Side-chain replacements in a minibinder against an acyl-CoA thioester hydrolase

The target is an acyl-CoA thioester hydrolase from Rhizobiaceae.

Target sequence: MEQAADITVGEVRIPFRDIDMHGHMHNAAYYAHAEAAVAGLWRHRPQGENDPVYFVRKSGCTFHRGLRLDDVARFKVAVTRIGATSLTFAVAITSEGAPVAELEIVWVAVDPATRQPVNVPQTVRDWLKAFLS

Starting binder sequence: MSKAEKFENREAAVAFMFRFLEEERGEELNGDDEFSYEEWDEAYDLLWEYVKAHGVTEENFEAAFTAFMETFQ

In silico complex, binder last:
């Protein structure tokens, strides 16, 4: 029997399109891949009627070393804060077991009709607690 | 009445949250006030840190805070 996939983990082989003229992964590409890793977790959320829309409030990255073409990067997603209207994700990037970068990504929940902040739905809040670090 | 008992009653918990934040900010609050995302999160953190020390469960707090936010709609 196959084990269930760990939805907090992703892997990416770094493609040529992500490489800058100096042979290193573009800084912006780290953010794009980290958001994709968060999306990998997020697609498994409990969904309901009238769910909020989430916007990125801010993102930040601490770089330790560069990635190069065809490096395999592993992304590990954790939740570090479940606020009233915000969610904070941490994404740890490693390659060959060594640290590459850490990102912090903050989402805010918004009612798309009123554009006002709304509470993160209770079912989502309860689900996210499994991933708190 | 303990804080834990108070938070079993949605209306009492919401009233407590209004009083708590009014005291913390030094000004009256009402449903016409607008909170930024940061202000909502600060309010949540301040209230939770206080009430969890007084025996309020996270489940009861979360439900009460949702009701509290709804008064601003």

All structures are modelled, and every effect on binding is a prediction rather than a measurement.

The first mutant changes the binder's phenylalanine 35 to leucine and tyrosine 37 to leucine, and the predicted result is a loss in affinity. In the starting design, Tyr37 on helix 3 rests against target Val108 and Pro117, while Phe35, in a loop, only grazes that proline. The mutant cannot be placed reliably on the target. Leucine may cover this nonpolar patch less well than a ring, but the two replacements cannot be judged separately. The starting sequence remains the working design.

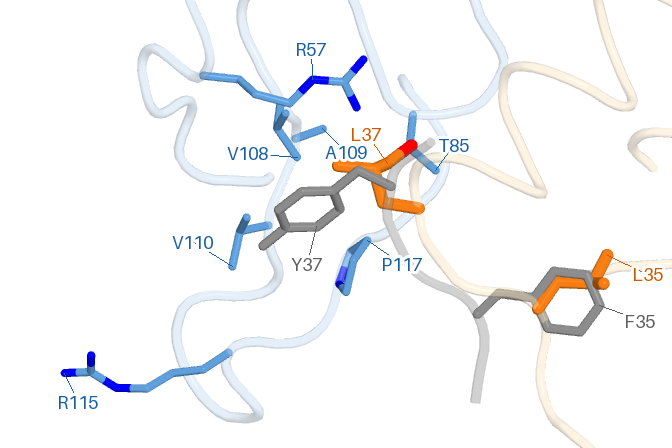
Phenylalanine 35 and tyrosine 37 to leucine, with old side chains gray, new ones orange, and target residues, including Val108 and Pro117, blue. Dashes in these pictures mark polar contacts in a single prediction; the text counts only contacts that most of the models share.

With glutamate 38 changed to tyrosine, the complex is predicted to be looser than that of the working design. Glu38, on helix 3, forms a salt bridge with target Arg57. A neutral ring cannot supply that charge, which may explain why the mutant has no well-defined binding mode.

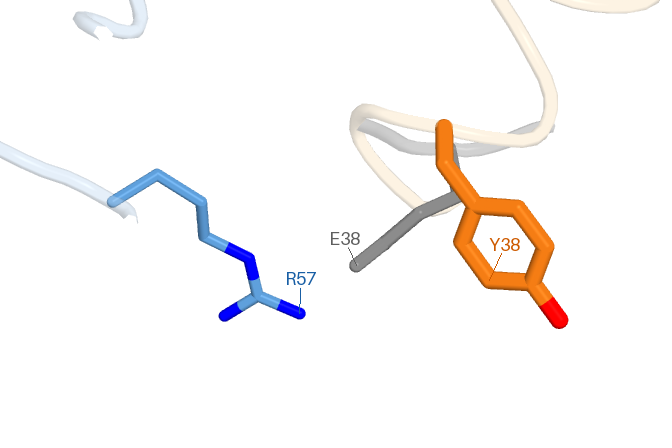
Glutamate 38 to tyrosine, beside target Arg57.

For phenylalanine 65 to isoleucine, the prediction is, in a word, worse. Phe65 on helix 4 lies against target Ala84, and without it the binder's placement becomes uncertain. The shorter, branched isoleucine perhaps fails to reach so small a partner.

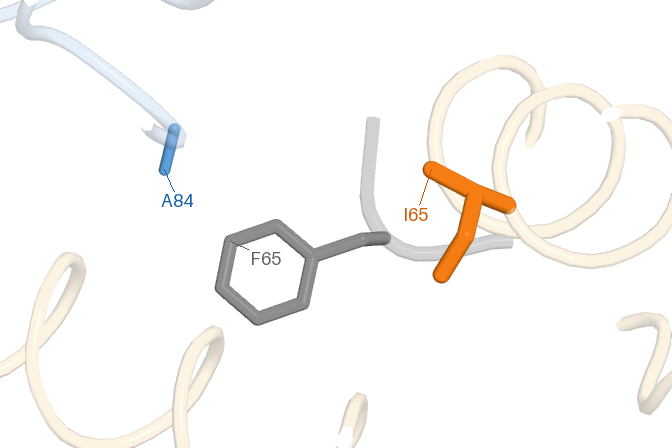
Phenylalanine 65 to isoleucine near target Ala84, superposed on the working design's pose.

Changing glutamate 62 to glutamine is expected to improve binding. Glu62, on helix 4, pairs with target Lys129 and hydrogen-bonds to Gln122, but also sits near the negative charge of target Asp126. Gln62 gives up those bonds, stays packed against target Gln122 and Arg125, and hydrogen-bonds to Asn119. Binder Met69 also gains contact with target Pro117. Relief of repulsion, together with the new contacts, plausibly outweighs the lost salt bridge. This mutant becomes the working design.

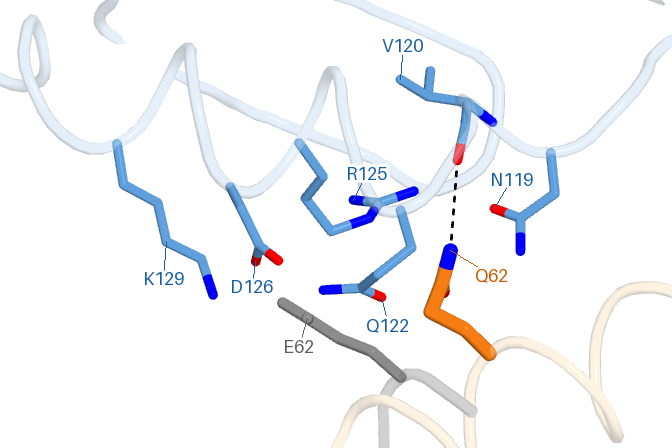
Glutamate 62 to glutamine, among target Asn119, Gln122, Arg125, Asp126 and Lys129.

Computed affinity after the replacement tyrosine 37 to glutamine turns out lower. In the working design, Tyr37 covers target Val108, Val110 and Pro117, and its backbone hydrogen-bonds to Thr85. Gln37 finds a hydrogen bond to target Ser86 but retains only Val108 of the former partners. The new polar bond apparently cannot compensate for the lost ring.

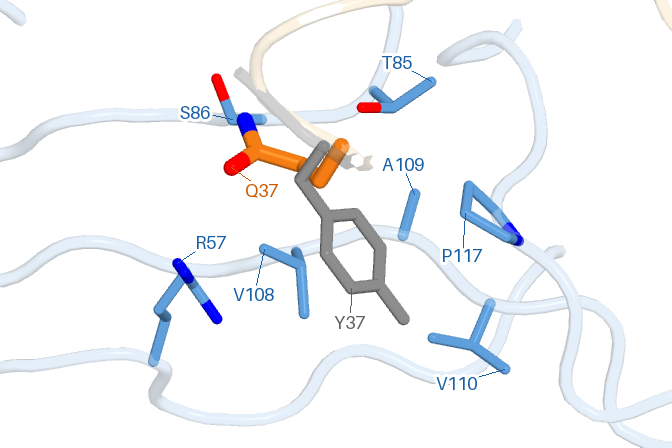
Tyrosine 37 to glutamine, with target Thr85, Ser86, Val108, Val110 and Pro117.

The prediction for glutamate 28 to proline is no real difference in affinity. Neither residue makes lasting contact with the target from this binder loop, which seems to tolerate proline's rigidity. The replacement is not carried forward.

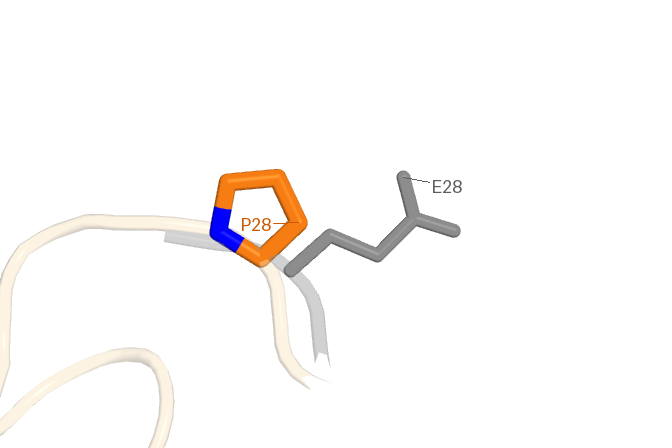
Glutamate 28 to proline, with no target residue near enough to draw.

A binder bearing both aspartate 41 to glutamate and methionine 69 to phenylalanine is predicted to form a far looser complex. Asp41, on helix 3, makes a salt bridge with target Arg81 and hydrogen-bonds to the backbone of Ala84 and Thr85 and to the side chains of Thr85 and Ser86. Met69, on helix 4, lies against target Thr85, Pro117, Val118 and Asn119. No dependable arrangement emerges for the mutant. A longer acid could overshoot the polar site, or a rigid ring could fit poorly where methionine bends.

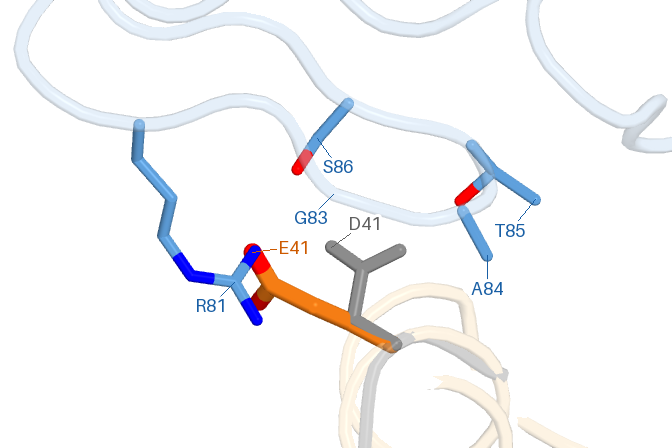
Aspartate 41 to glutamate, superposed on the working design's pose, with target Arg81 and Gly83 through Ser86.

The computed verdict on aspartate 41 to tyrosine with methionine 69 to valine is, in short, far worse. The binder's position is again unresolved. Tyrosine is bulky and lacks the charge that pairs with target Arg81, while valine has less reach than methionine, so either could be responsible.

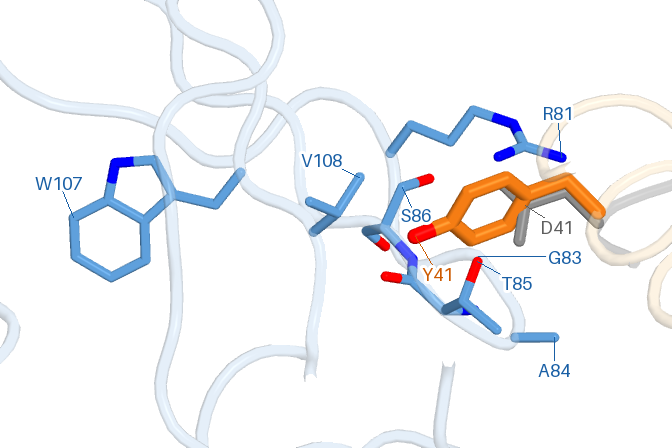
Aspartate 41 to tyrosine, superposed on the working design's pose, with target Arg81, Thr85, Ser86 and Trp107.

Changing aspartate 41 to glycine alone is expected to compromise binding severely. Glycine has no side chain to engage target Arg81 or the neighbouring loop, and the model yields no trustworthy complex. Position 41 therefore matters independently of binder Met69. Glycine may also weaken the helix, but all three mutants are consistent with a need for a precisely placed carboxylate.

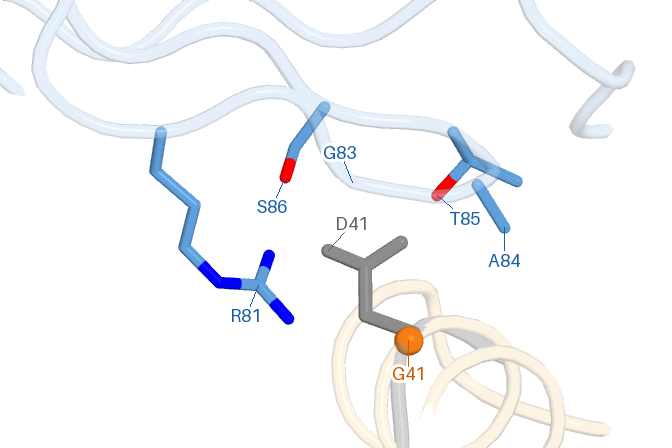
Aspartate 41 to glycine, superposed on the working design's pose, with target Arg81, Ala84, Thr85 and Ser86.

Following glutamate 58 to asparagine, predicted affinity is much lower. Glu58, on helix 4, forms a salt bridge with target Lys129 despite lying near Asp126. With the shorter, neutral asparagine, the binder has no clear docking position. Unlike at position 62, removing the charge does not help, perhaps because the earlier replacement leaves Lys129 dependent on Glu58 for a partner.

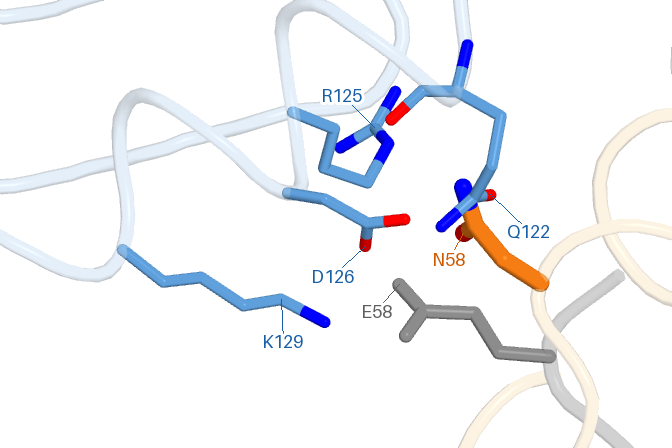
Glutamate 58 to asparagine, superposed on the working design's pose, with target Gln122, Arg125, Asp126 and Lys129.

For tyrosine 37 to phenylalanine together with threonine 71 to glutamine, the prediction is a large gain in affinity. Phe37 preserves the packing against target Val108, Val110 and Pro117 and the backbone bond to Thr85, and now also touches Arg57. Position 71, on helix 4, has no persistent target contact before or after. Losing the hydroxyl may let the ring settle more favourably, although neither replacement is tested alone. Both enter the working design.

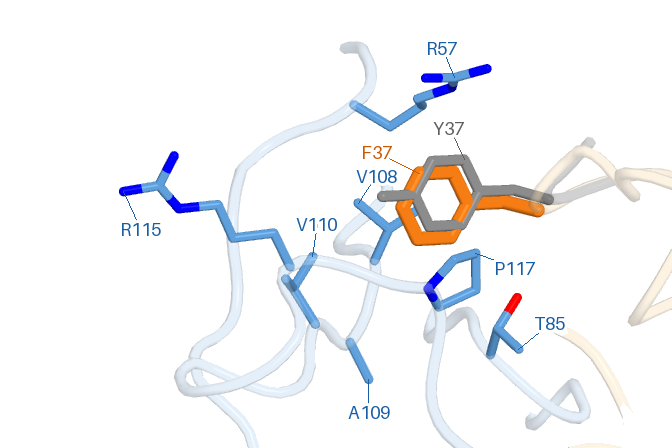
Tyrosine 37 to phenylalanine, with target Arg57, Thr85, Val108, Val110 and Pro117.

With phenylalanine 37 changed to tryptophan, the modelled complex is likely looser. The larger ring reaches target Ser86 and Val106 but leaves Val110. Although binder Asp41 gains contact with target Ala84, binder Glu38 loses its salt bridge to Arg57, and Met69 parts from target Pro117. The indole seems to be accommodated at its neighbours' expense.

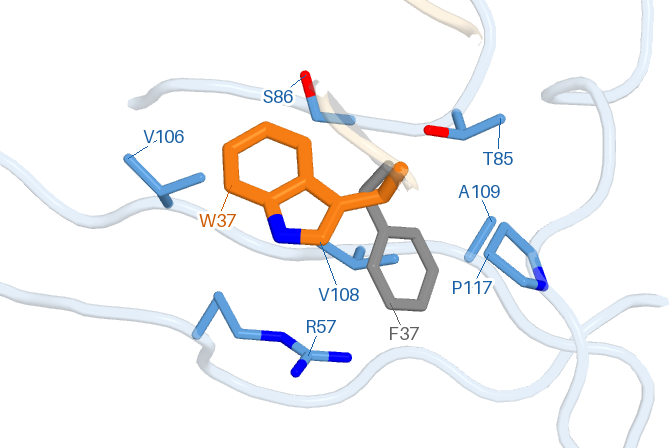
Phenylalanine 37 to tryptophan, with target Arg57, Ser86, Val106, Val108 and Pro117.

One word summarises the prediction for tyrosine 44 to tryptophan: better. Tyr44, on helix 3, rests on target Ala84, whereas Trp44 extends to Arg125 as well. On helix 4, binder Glu58 gains a hydrogen bond to target Gln122 and contact with Arg125, and binder Glu59 meets Gln122, though Gln62 loses its side-chain bond to target Asn119. The broader ring probably helps by spanning the target's loop and helix. Trp44 joins the working design.

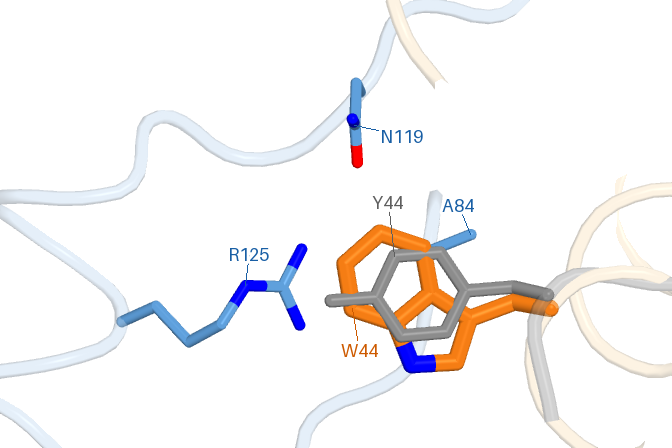
Tyrosine 44 to tryptophan, with target Ala84, Asn119 and Arg125.

Combining tryptophan 40 to leucine with glutamine 62 to leucine is expected to impair binding greatly. On helix 3, Leu40 touches target Thr85 and Pro117, as Trp40 does. Leu62 stays against target Asn119 and Gln122, but lacks the hydrogen bonds from Gln62's backbone to Asn119 and from its side chain to the target backbone at Val120. Binder Met69 gains contact with Thr85, while Phe37 loses its backbone bond there and Glu58 and Glu59 lose packing against the target helix. Lost hydrogen bonding and reduced bulk at position 40 may both contribute.

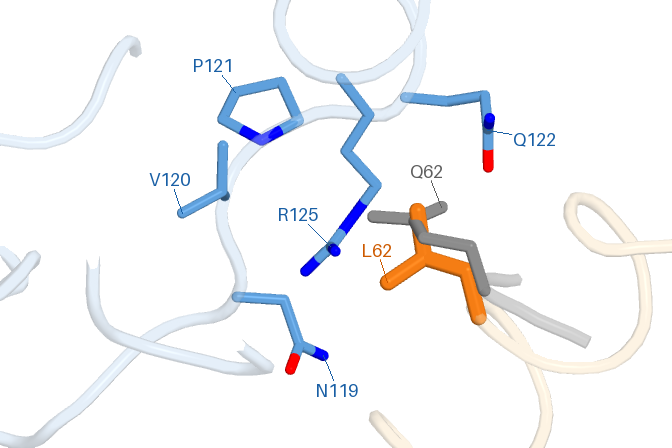
Glutamine 62 to leucine, with target Asn119, Val120 and Gln122.

After glutamate 8 to arginine and phenylalanine 37 to tryptophan, computed affinity proves far lower. Position 8, on helix 1, does not steadily engage the target with either residue. Trp37 again trades target Val110 for Ser86 and Val106, and here also leaves Arg57. The binder shifts, losing the Glu38 salt bridge and the contact of Met69 with target Pro117. This resembles the earlier Trp37 mutant, but the contacts do not establish why the loss is larger.

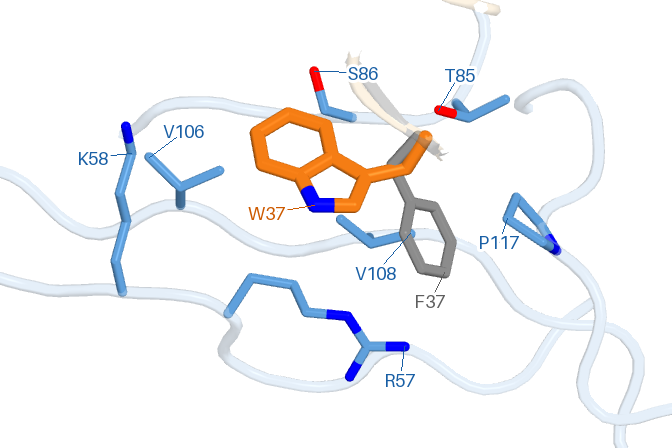
Phenylalanine 37 to tryptophan, with target Arg57, Lys58, Ser86, Val106 and Pro117.

For glutamate 38 to aspartate, the model suggests essentially unchanged affinity. Asp38 maintains the salt bridge with target Arg57. Given the result with tyrosine, charge appears to matter more here than exact length. The working design keeps Glu38.

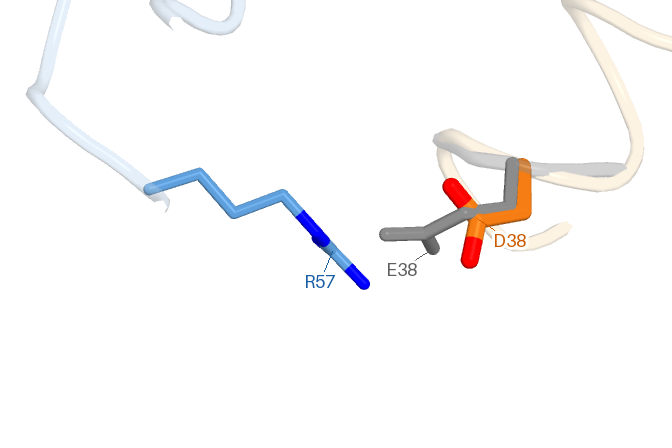
Glutamate 38 to aspartate, beside target Arg57.

The best design overall carries glutamate 62 to glutamine, tyrosine 37 to phenylalanine, threonine 71 to glutamine and tyrosine 44 to tryptophan. Its interface is modelled with confidence, and it is predicted to bind far better than the starting design.

Final binder sequence: MSKAEKFENREAAVAFMFRFLEEERGEELNGDDEFSFEEWDEAWDLLWEYVKAHGVTEENFQAAFTAFMEQFQ

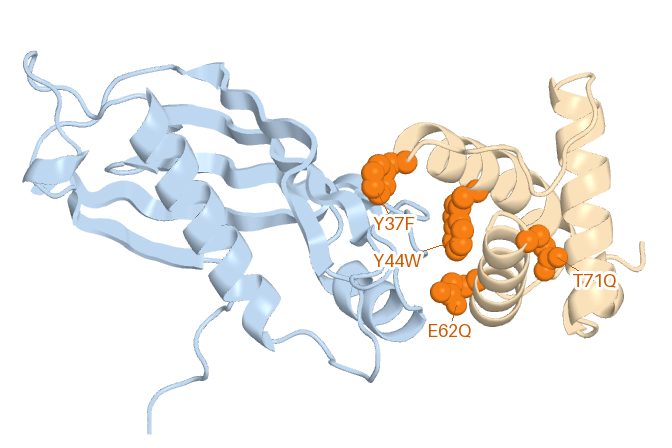
The final complex, with the target pale blue, the binder pale orange, and side chains that differ from the start as orange spheres.

The predictions favour an interface carried by binder helices 3 and 4. On helix 3, they favour aspartate at 41 to engage target Arg81 and Ala84 through Ser86, either acid at 38 for target Arg57, phenylalanine at 37 over the target's nonpolar patch, and tryptophan at 44 spanning target Ala84 and Arg125. On helix 4, they favour glutamate at 58 opposite target Lys129, a neutral hydrogen-bonding amide at 62, and an aromatic ring at 65. Binder Trp40 and Met69 are reasonably kept, though changed only alongside other positions. The salt bridge from binder Asp45 to target Arg81 and the hydrogen bond from binder Thr66 to target Asn119 persist but remain untested. The predictions disfavour replacing Asp41, removing the charge at 38 or 58, exchanging interface rings for smaller side chains, and enlarging position 37 to tryptophan, where new contacts come at the cost of established ones.